A binder for this site has to cover a surface where aromatic rings, valines and prolines lie among aspartates and glutamates. Nonpolar groups generally gain from being buried, whereas carboxylates are costly to take out of water unless they find polar partners. The target is a cupin domain-containing protein from an uncultured Microbacterium sp.

Target sequence, possibly one domain of the full protein: MRDDAPIAVTQARDRSLDLVPVVDEQIVRGQPRTGFTPVTTALGVEIGVWEMTSGAMTDVETDEVFVVVEGEGTVSVLVDGRPTESFPLAPGVVCRLTAGTTALWEIPHRLRKVYVTAAPPSP

Starting design, a 64-residue minibinder: MVKFPGPNFLYRYLDSLVRSGAPEEELREVIRQFIEQNPVKRSPEASFEALIGILEVFKEAAAR

Backbone model:
Amino acid sequence: MRDDAPIAVTQARDRSLDLVPVVDEQIVRGQPRTGFTPVTTALGVEIGVWEMTSGAMTDVETDEVFVVVEGEGTVSVLVDGRPTESFPLAPGVVCRLTAGTTALWEIPHRLRKVYVTAAPPSP
Amino acid sequence: MVKFPGPNFLYRYLDSLVRSGAPEEELREVIRQFIEQNPVKRSPEASFEALIGILEVFKEAAAR
């Protein structure tokens, strides 16, 4: 993909990602790994691809919108360590994450999403 | 001071700094600030070494 092309495309479903272990503190079950890569920074946001492998983890979210492109799972809101609302994930699901939410991610095989979030600060 | 609510934001922040050529001292300081803001019952030294391992993955990816 040329950065200066008038139209640029990426296939999110098969973009290579470098997966890293979820840190022990986040693991609920199994040994999940996650990875991501930015694809473009446009319109004041970063758009990228993210993947989680089989397992369960918690994370504290930042503001983000995502669409699932492959896989299945569940994301749940945790309050005081307990799931309160749970939402199934499957290709085509669009979800908004609110900053500060503690979320539980439960992925039986793998899940890949395209995410949109604030761009990181520039140096 | 940058606030790190959890590891996902830390990873994006570190990846961006690595791609911008930030010096090693800055990368290490970011990891220390994260650990300070997110204390765990286990050793801070072990947490630091685990995060250094993840940082090395980001450095290798950026070099490609």
């Amino acid at each position: 993909m040329r950065d200066d092309a008038p139209i640029a495309v990426t296939q999110a479903r098969d973009r290579s990602l470098d997966l890293v272990p979820v840190v022990d503190e986040q693991i609920v079950r199994g040994q999940p790994r996650t990875g991501f890569t930015p694809v473009t920074t446009a319109l004041g946001v970063e758009i990228g691809v993210w993947e989680m492998t089989s397992g369960a983890m918690t994370d504290v979210e930042t503001d983000e919108v995502f669409v699932v492109v492959e896989g299945e799972g569940t994301v749940s809101v945790l309050v005081d360590g307990r799931p309160t609302e749970s939402f199934p994930l499957a290709p085509g699901v669009v979800c908004r994450l609110t900053a500060g939410t503690t979320a539980l991610w439960e992925i039986p095989h793998r899940l890949r999403k395209v995410y949109v979030t604030a761009a990181p600060p520039s140096p | 001071m940058v606030k790190f609510p959890g590891p996902n934001f830390l990873y994006r922040y570190l990846d961006s700094l690595v791609r911008s050529g930030a010096p090693e001292e800055e990368l290490r300081e970011v990891i220390r600030q994260f650990i300070e803001q997110n204390p765990v019952k286990r050793s801070p030294e072990a947490s630091f070494e685990a995060l250094i391992g993840i940082l090395e993955v980001f450095k290798e990816a950026a070099a490609r």

All structures here are computed rather than measured, as is every verdict on whether a mutation strengthens, weakens or preserves binding. Each candidate is made by mutating the best binder so far, called the parent, and is compared with it.

The first candidate carries D15F in helix 1, where the binder's Asp15 lies against target Phe36. The mutation is predicted to be beneficial. The new phenylalanine keeps that contact and reaches target Pro38, while binder Tyr11 also settles against Phe36. In this parent, a ring probably suits the nonpolar patch better than a carboxylate does. D15F is carried forward.

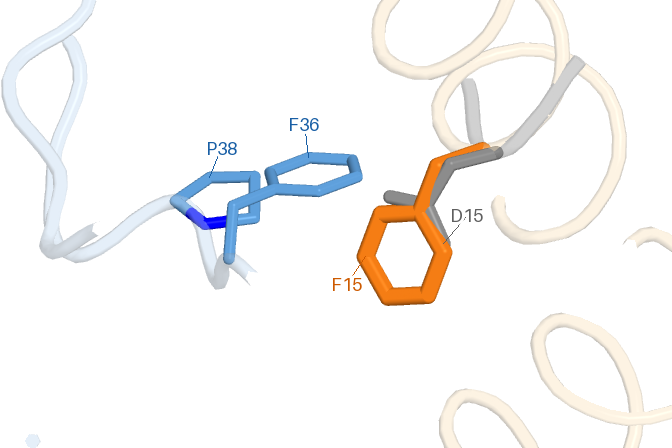
D15F beside target Phe36 and Pro38, with the old side chain in gray, the new one in orange and target residues in blue. Here and below, any dashes link polar atoms that lie close in one sampled model; some don't hold up in repeat predictions, and the text doesn't count them.

A61R replaces a helix 3 alanine that only grazes target Asp18. Predicted binding is weaker, and the parent stays. The arginine lies along Asp18 and hydrogen-bonds to target Thr37, but forms no salt bridge. These added contacts do not explain the loss, though confining a large charged group here may cost more than it returns.

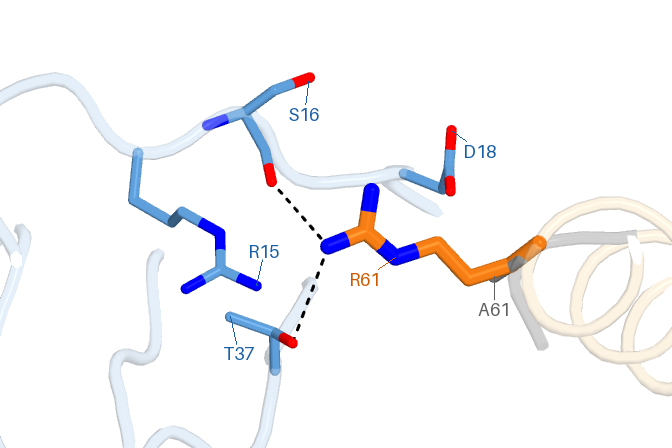
A61R with target Arg15, Ser16, Asp18 and Thr37.

R12V/R19G changes two arginines in helix 1. Binder Arg12 rests against target Phe36, Tyr115 and Thr117 and forms a salt bridge with Glu64, while Arg19 just brushes target Pro38. The pair is predicted to be strongly deleterious and is dropped. The complex cannot be modelled reliably, so there are no new contacts to read. Losing the well-connected Arg12 is a plausible cause, but glycine at 19 could also destabilize the helix.

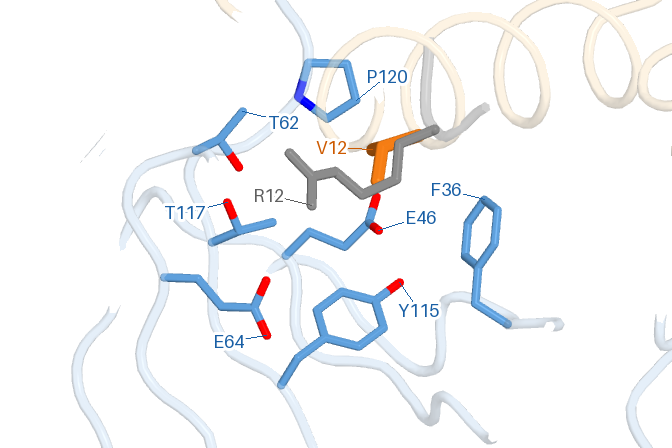
R12V among target Phe36, Glu46, Glu64, Tyr115 and Thr117.

I54L/V57I alters two helix 3 residues that both sit against target Val20. This candidate is predicted to impair binding severely, leaving the parent in place. No dependable binding geometry emerges. Both mutations preserve hydrophobic character, so shape may be the issue: leucine moves the branch point at 54, and isoleucine adds a carbon at 57. Their effects cannot be separated.

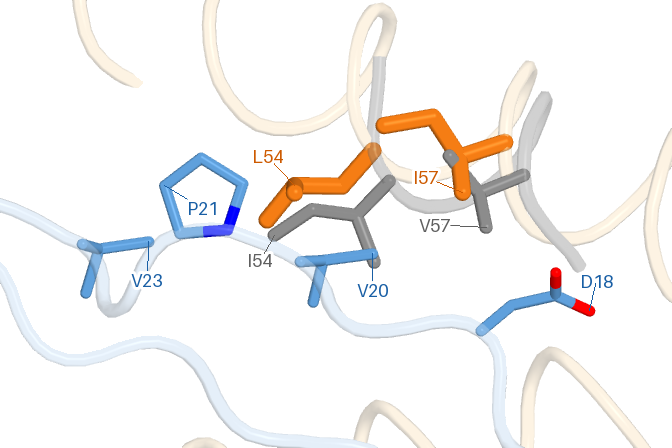
I54L/V57I near target Asp18, Val20, Pro21 and Val23.

V40S/S47R changes two binder residues near target Glu25: Val40, which contacts it from a loop, and Ser47, which scarcely reaches it from helix 3. Predicted binding is much stronger. Arg47 now lies against Glu25 and forms a salt bridge with it, Ser40 keeps only a faint contact, and binder Leu17 meets target Pro123. The gain may reflect the longer reach at 47, the removal of a nonpolar group from beside a carboxylate, or both. Both mutations join the parent.

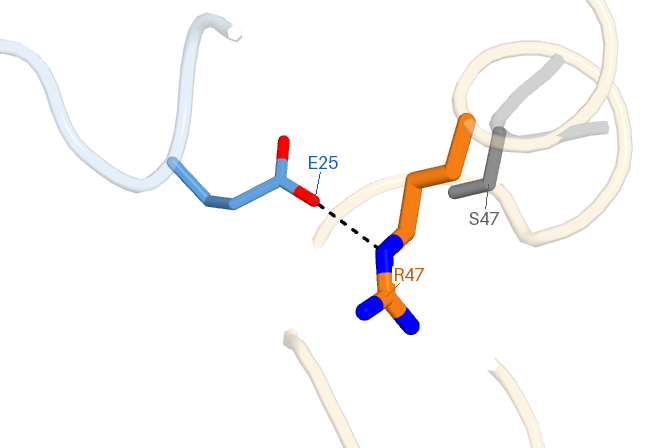
S47R and target Glu25.

P5I replaces a loop proline at the fringe of target Val60 and Thr62. It is predicted to be neutral and is not kept. The isoleucine makes fuller contact with Thr62 and reaches target Ala99, and binder Asn8 gains a hydrogen bond to target Asp59. These gains may be too peripheral to matter, or may be offset by losing proline's rigidity.

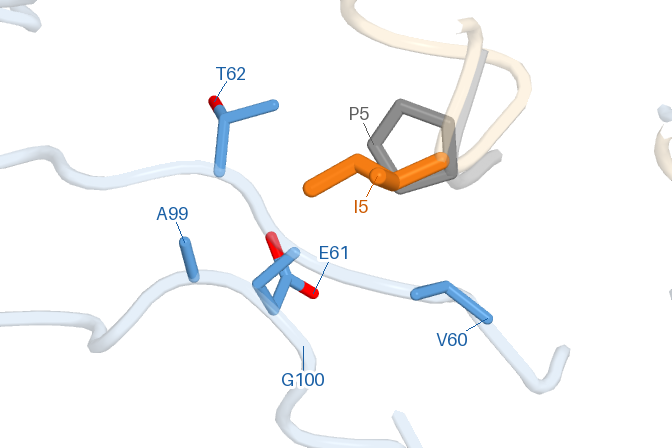
P5I with target Val60, Thr62 and Ala99.

In R42M/F58N, the original loop arginine contacts target Asp24 and Glu25, making a salt bridge to Asp24, and the helix 3 phenylalanine leans on target Phe36. Together the mutations are predicted to impair binding greatly, and neither is retained. Met42 touches only Glu25, Asn58 hardly reaches Phe36, and binder Arg12 loses target Thr117. Binder Pro5 gains contact with target Thr62, and Ser40 a hydrogen bond to Glu25. These apparently cannot make up for the combined loss of an ion pair and aromatic packing.

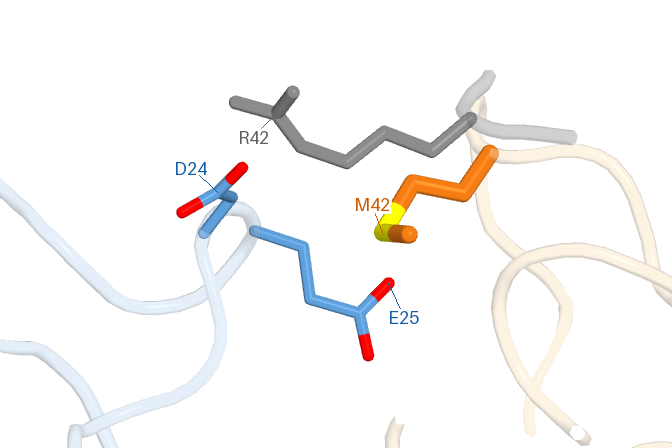
R42M beside target Asp24 and Glu25.

P7F changes a helix 1 proline that rests on target Gln26. The mutation is predicted to improve binding. Phe7 spreads across target Val23, Glu25, Gln26 and Asp59, and binder residues 7 and 8 both gain backbone hydrogen bonds to Asp59. The benefit probably comes from a broad ring covering more surface, together with the backbone NH that proline lacks. This candidate becomes the parent.

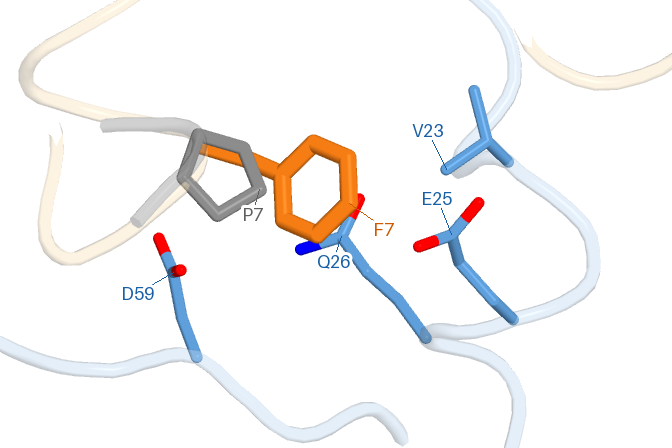
P7F among target Val23, Glu25, Gln26 and Asp59.

F15D restores the starting aspartate in place of the ring lying on target Phe36 and Pro38. Predicted binding is essentially unchanged, so the parent keeps Phe15. Asp15 contacts only Phe36, and binder Ala61 loses the contact it has with target Asp18 in the parent. The earlier advantage of phenylalanine seems to depend on the rest of the interface, and may matter less once other contacts hold the binder.

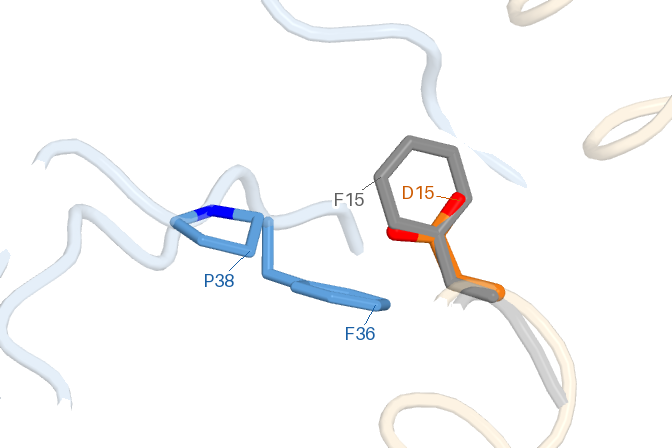
F15D with target Phe36 and Pro38.

F7R exchanges the ring that covers target Val23, Glu25, Gln26 and Asp59 for a positive side chain. Predicted binding is far weaker, and Phe7 stays. The arginine still touches Val23, Glu25 and Gln26 and forms a salt bridge to Glu25. However, binder residues 7 and 8 lose their backbone hydrogen bonds to Asp59, and binder Phe9 leaves target Thr62. Asn8 makes other hydrogen bonds, to target Asp59 and Glu61. The start of helix 1 probably sits differently, at a cost that charge pairing does not repay.

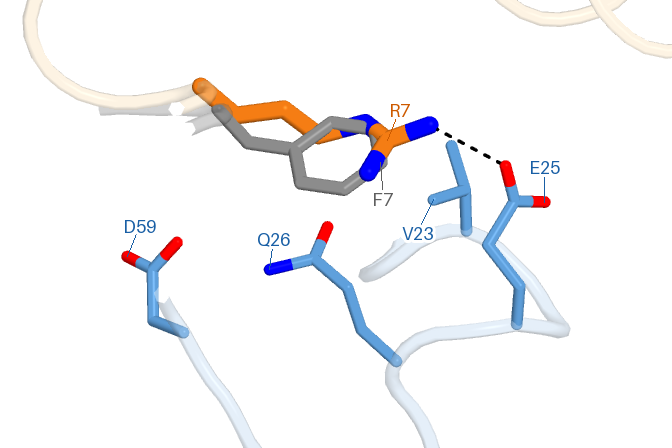
F7R with target Val23, Glu25, Gln26 and Asp59.

A61M lengthens the helix 3 alanine that sits against target Asp18. The change is predicted to be neutral and is set aside. Methionine touches the same aspartate and finds no other partner. Its tolerance suggests that the earlier trouble with arginine came from the charge or shape of the guanidinium group more than from length, although the parents differ.

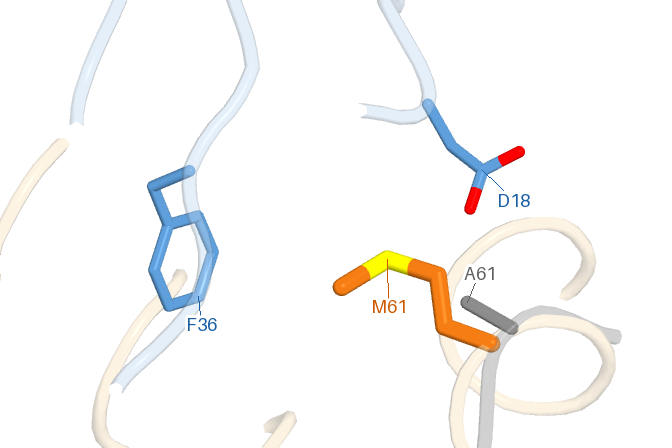
A61M near target Asp18 and Phe36.

G6K/R47V replaces a loop glycine that skims target Val60 and Asp59, along with the helix 3 arginine paired with target Glu25. The combination is predicted to be deleterious and is discarded. Lys6 contacts Val60, but Val47 nearly loses touch with Glu25. Binder Ser40 now contacts and hydrogen-bonds to Glu25, binder Arg42 trades packing against it for a salt bridge, and Phe7 no longer rests on Asp59. Either the shorter side chain at 47 or the loss of glycine's backbone freedom could be responsible.

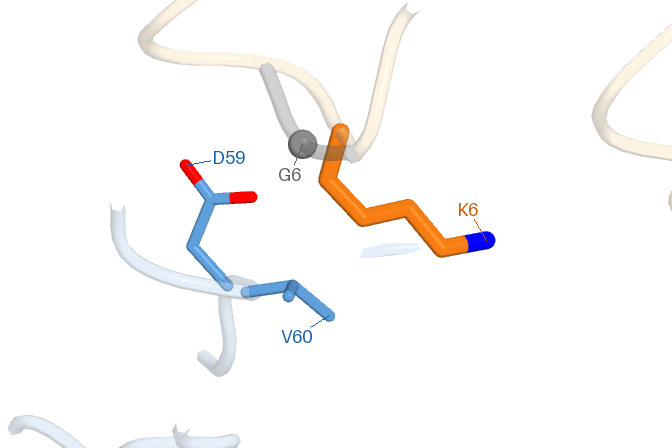
G6K beside target Asp59 and Val60.

F7Y adds a hydroxyl to the binder ring spanning target Val23, Glu25, Gln26 and Asp59. Predicted binding stays about the same, and the parent is unchanged. Tyrosine hydrogen-bonds to Glu25 and gives up packing against Asp59, but keeps the other contacts, including the backbone hydrogen bond to Asp59. Compared with proline and arginine, this suggests that an aromatic ring and that backbone bond are the useful features.

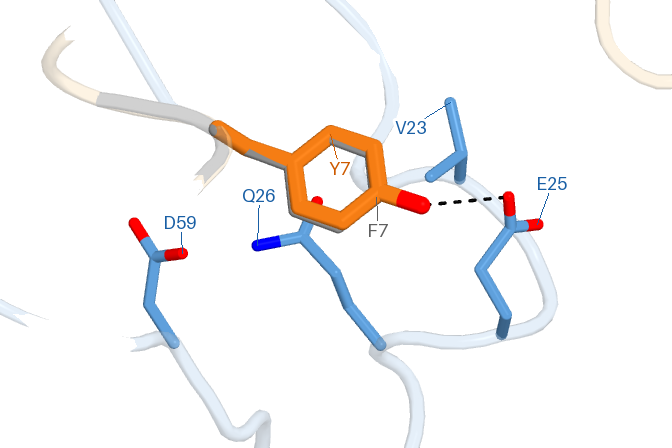
F7Y among target Val23, Glu25, Gln26 and Asp59.

P5F returns to the loop proline that lightly touches target Val60 and Thr62. The mutation is predicted to be neutral, so Pro5 remains. The ring lies against target Thr62, Ala99 and Gly100, and the backbones of binder Gly6 and target Val60 form a hydrogen bond. As with isoleucine, extra contact from this position appears to bring little net return.

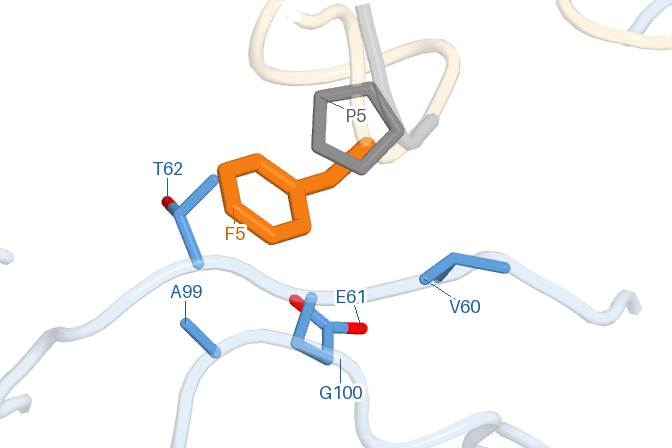
P5F with target Val60, Thr62, Ala99 and Gly100.

I54M puts an unbranched side chain in place of the helix 3 isoleucine on target Val20. It is predicted to impair binding and is not adopted. Methionine still contacts Val20, but binder Ala61 comes away from target Asp18. The stiffer, β-branched isoleucine may seat the helix more precisely, which would also fit the result for I54L/V57I.

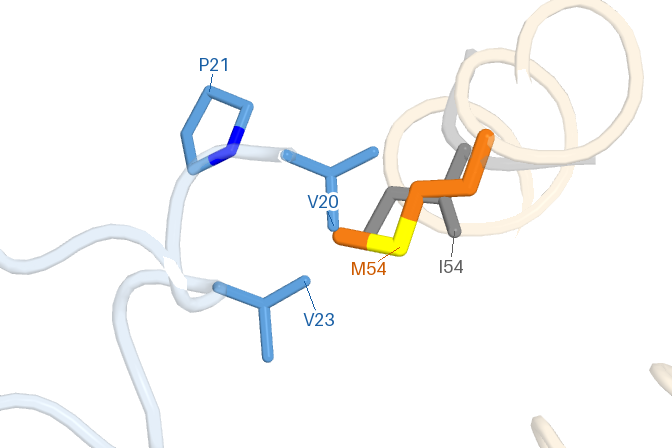
I54M near target Val20, Pro21 and Val23.

R47E reverses the charge of the binder arginine that lies against target Glu25 and forms a salt bridge with it. The reversal is predicted to be neutral, and the parent keeps Arg47. Glu47 still contacts Glu25 despite their like charges, and binder Ser40 gains a contact and a hydrogen bond there. Binder Phe7 and Arg42 lose their packing against Glu25, and Phe7 against target Asp59 too. The salt bridge from 47 thus seems dispensable, perhaps because reach matters more than charge or because Ser40 compensates.

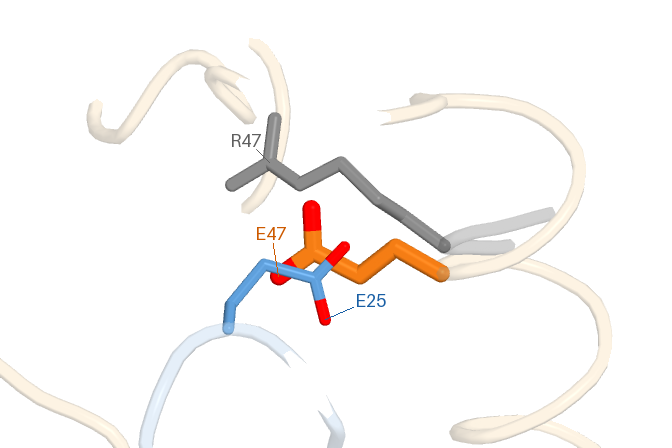
R47E and target Glu25.

The best design overall carries P7F/D15F/V40S/S47R. Its predicted binding is much stronger than that of the starting design, and its interface is modelled with confidence.

Final sequence: MVKFPGFNFLYRYLFSLVRSGAPEEELREVIRQFIEQNPSKRSPEARFEALIGILEVFKEAAAR

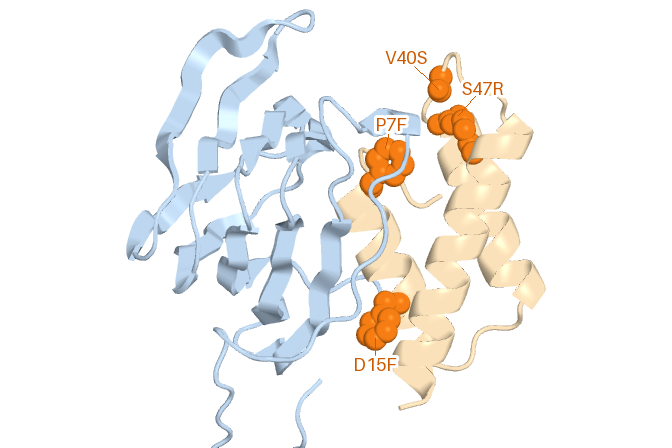
The whole final complex, with the target in pale blue, the binder in pale orange and side chains that differ from the start as orange spheres.

The predictions favor a binder whose helix 1 presents an aromatic residue at 7, either phenylalanine or tyrosine, with backbone hydrogen bonds from 7 and 8 to target Asp59. Further along that helix, Tyr11, Arg12 and Phe15 gather around target Phe36, while Phe9, Tyr13, Ser16 and Leu17 cover the target's proline-rich tail. In the final model, Arg12 also contacts target Tyr115, pairs with Glu46 and hydrogen-bonds to the backbone of Ala118. It appears worth keeping, as do binder Arg42 against target Asp24, Val57 against Val20 and Phe58 against Phe36, though each was changed only as part of a pair. Binder position 54 favors isoleucine against Val20. Near target Glu25, the predictions favor serine at 40 combined with a long side chain at 47, of either charge.

Phenylalanine at binder position 15 helps in one context and is optional in another, and larger nonpolar residues at 5 or 61 bring no predicted gain. The changes to avoid are arginine at 7 or 61, reshaping the branched residues on target Val20, and stripping side chains from the core contacts. Acidic as this site is, the predictions favor close fit and backbone hydrogen bonding more consistently than added positive charge.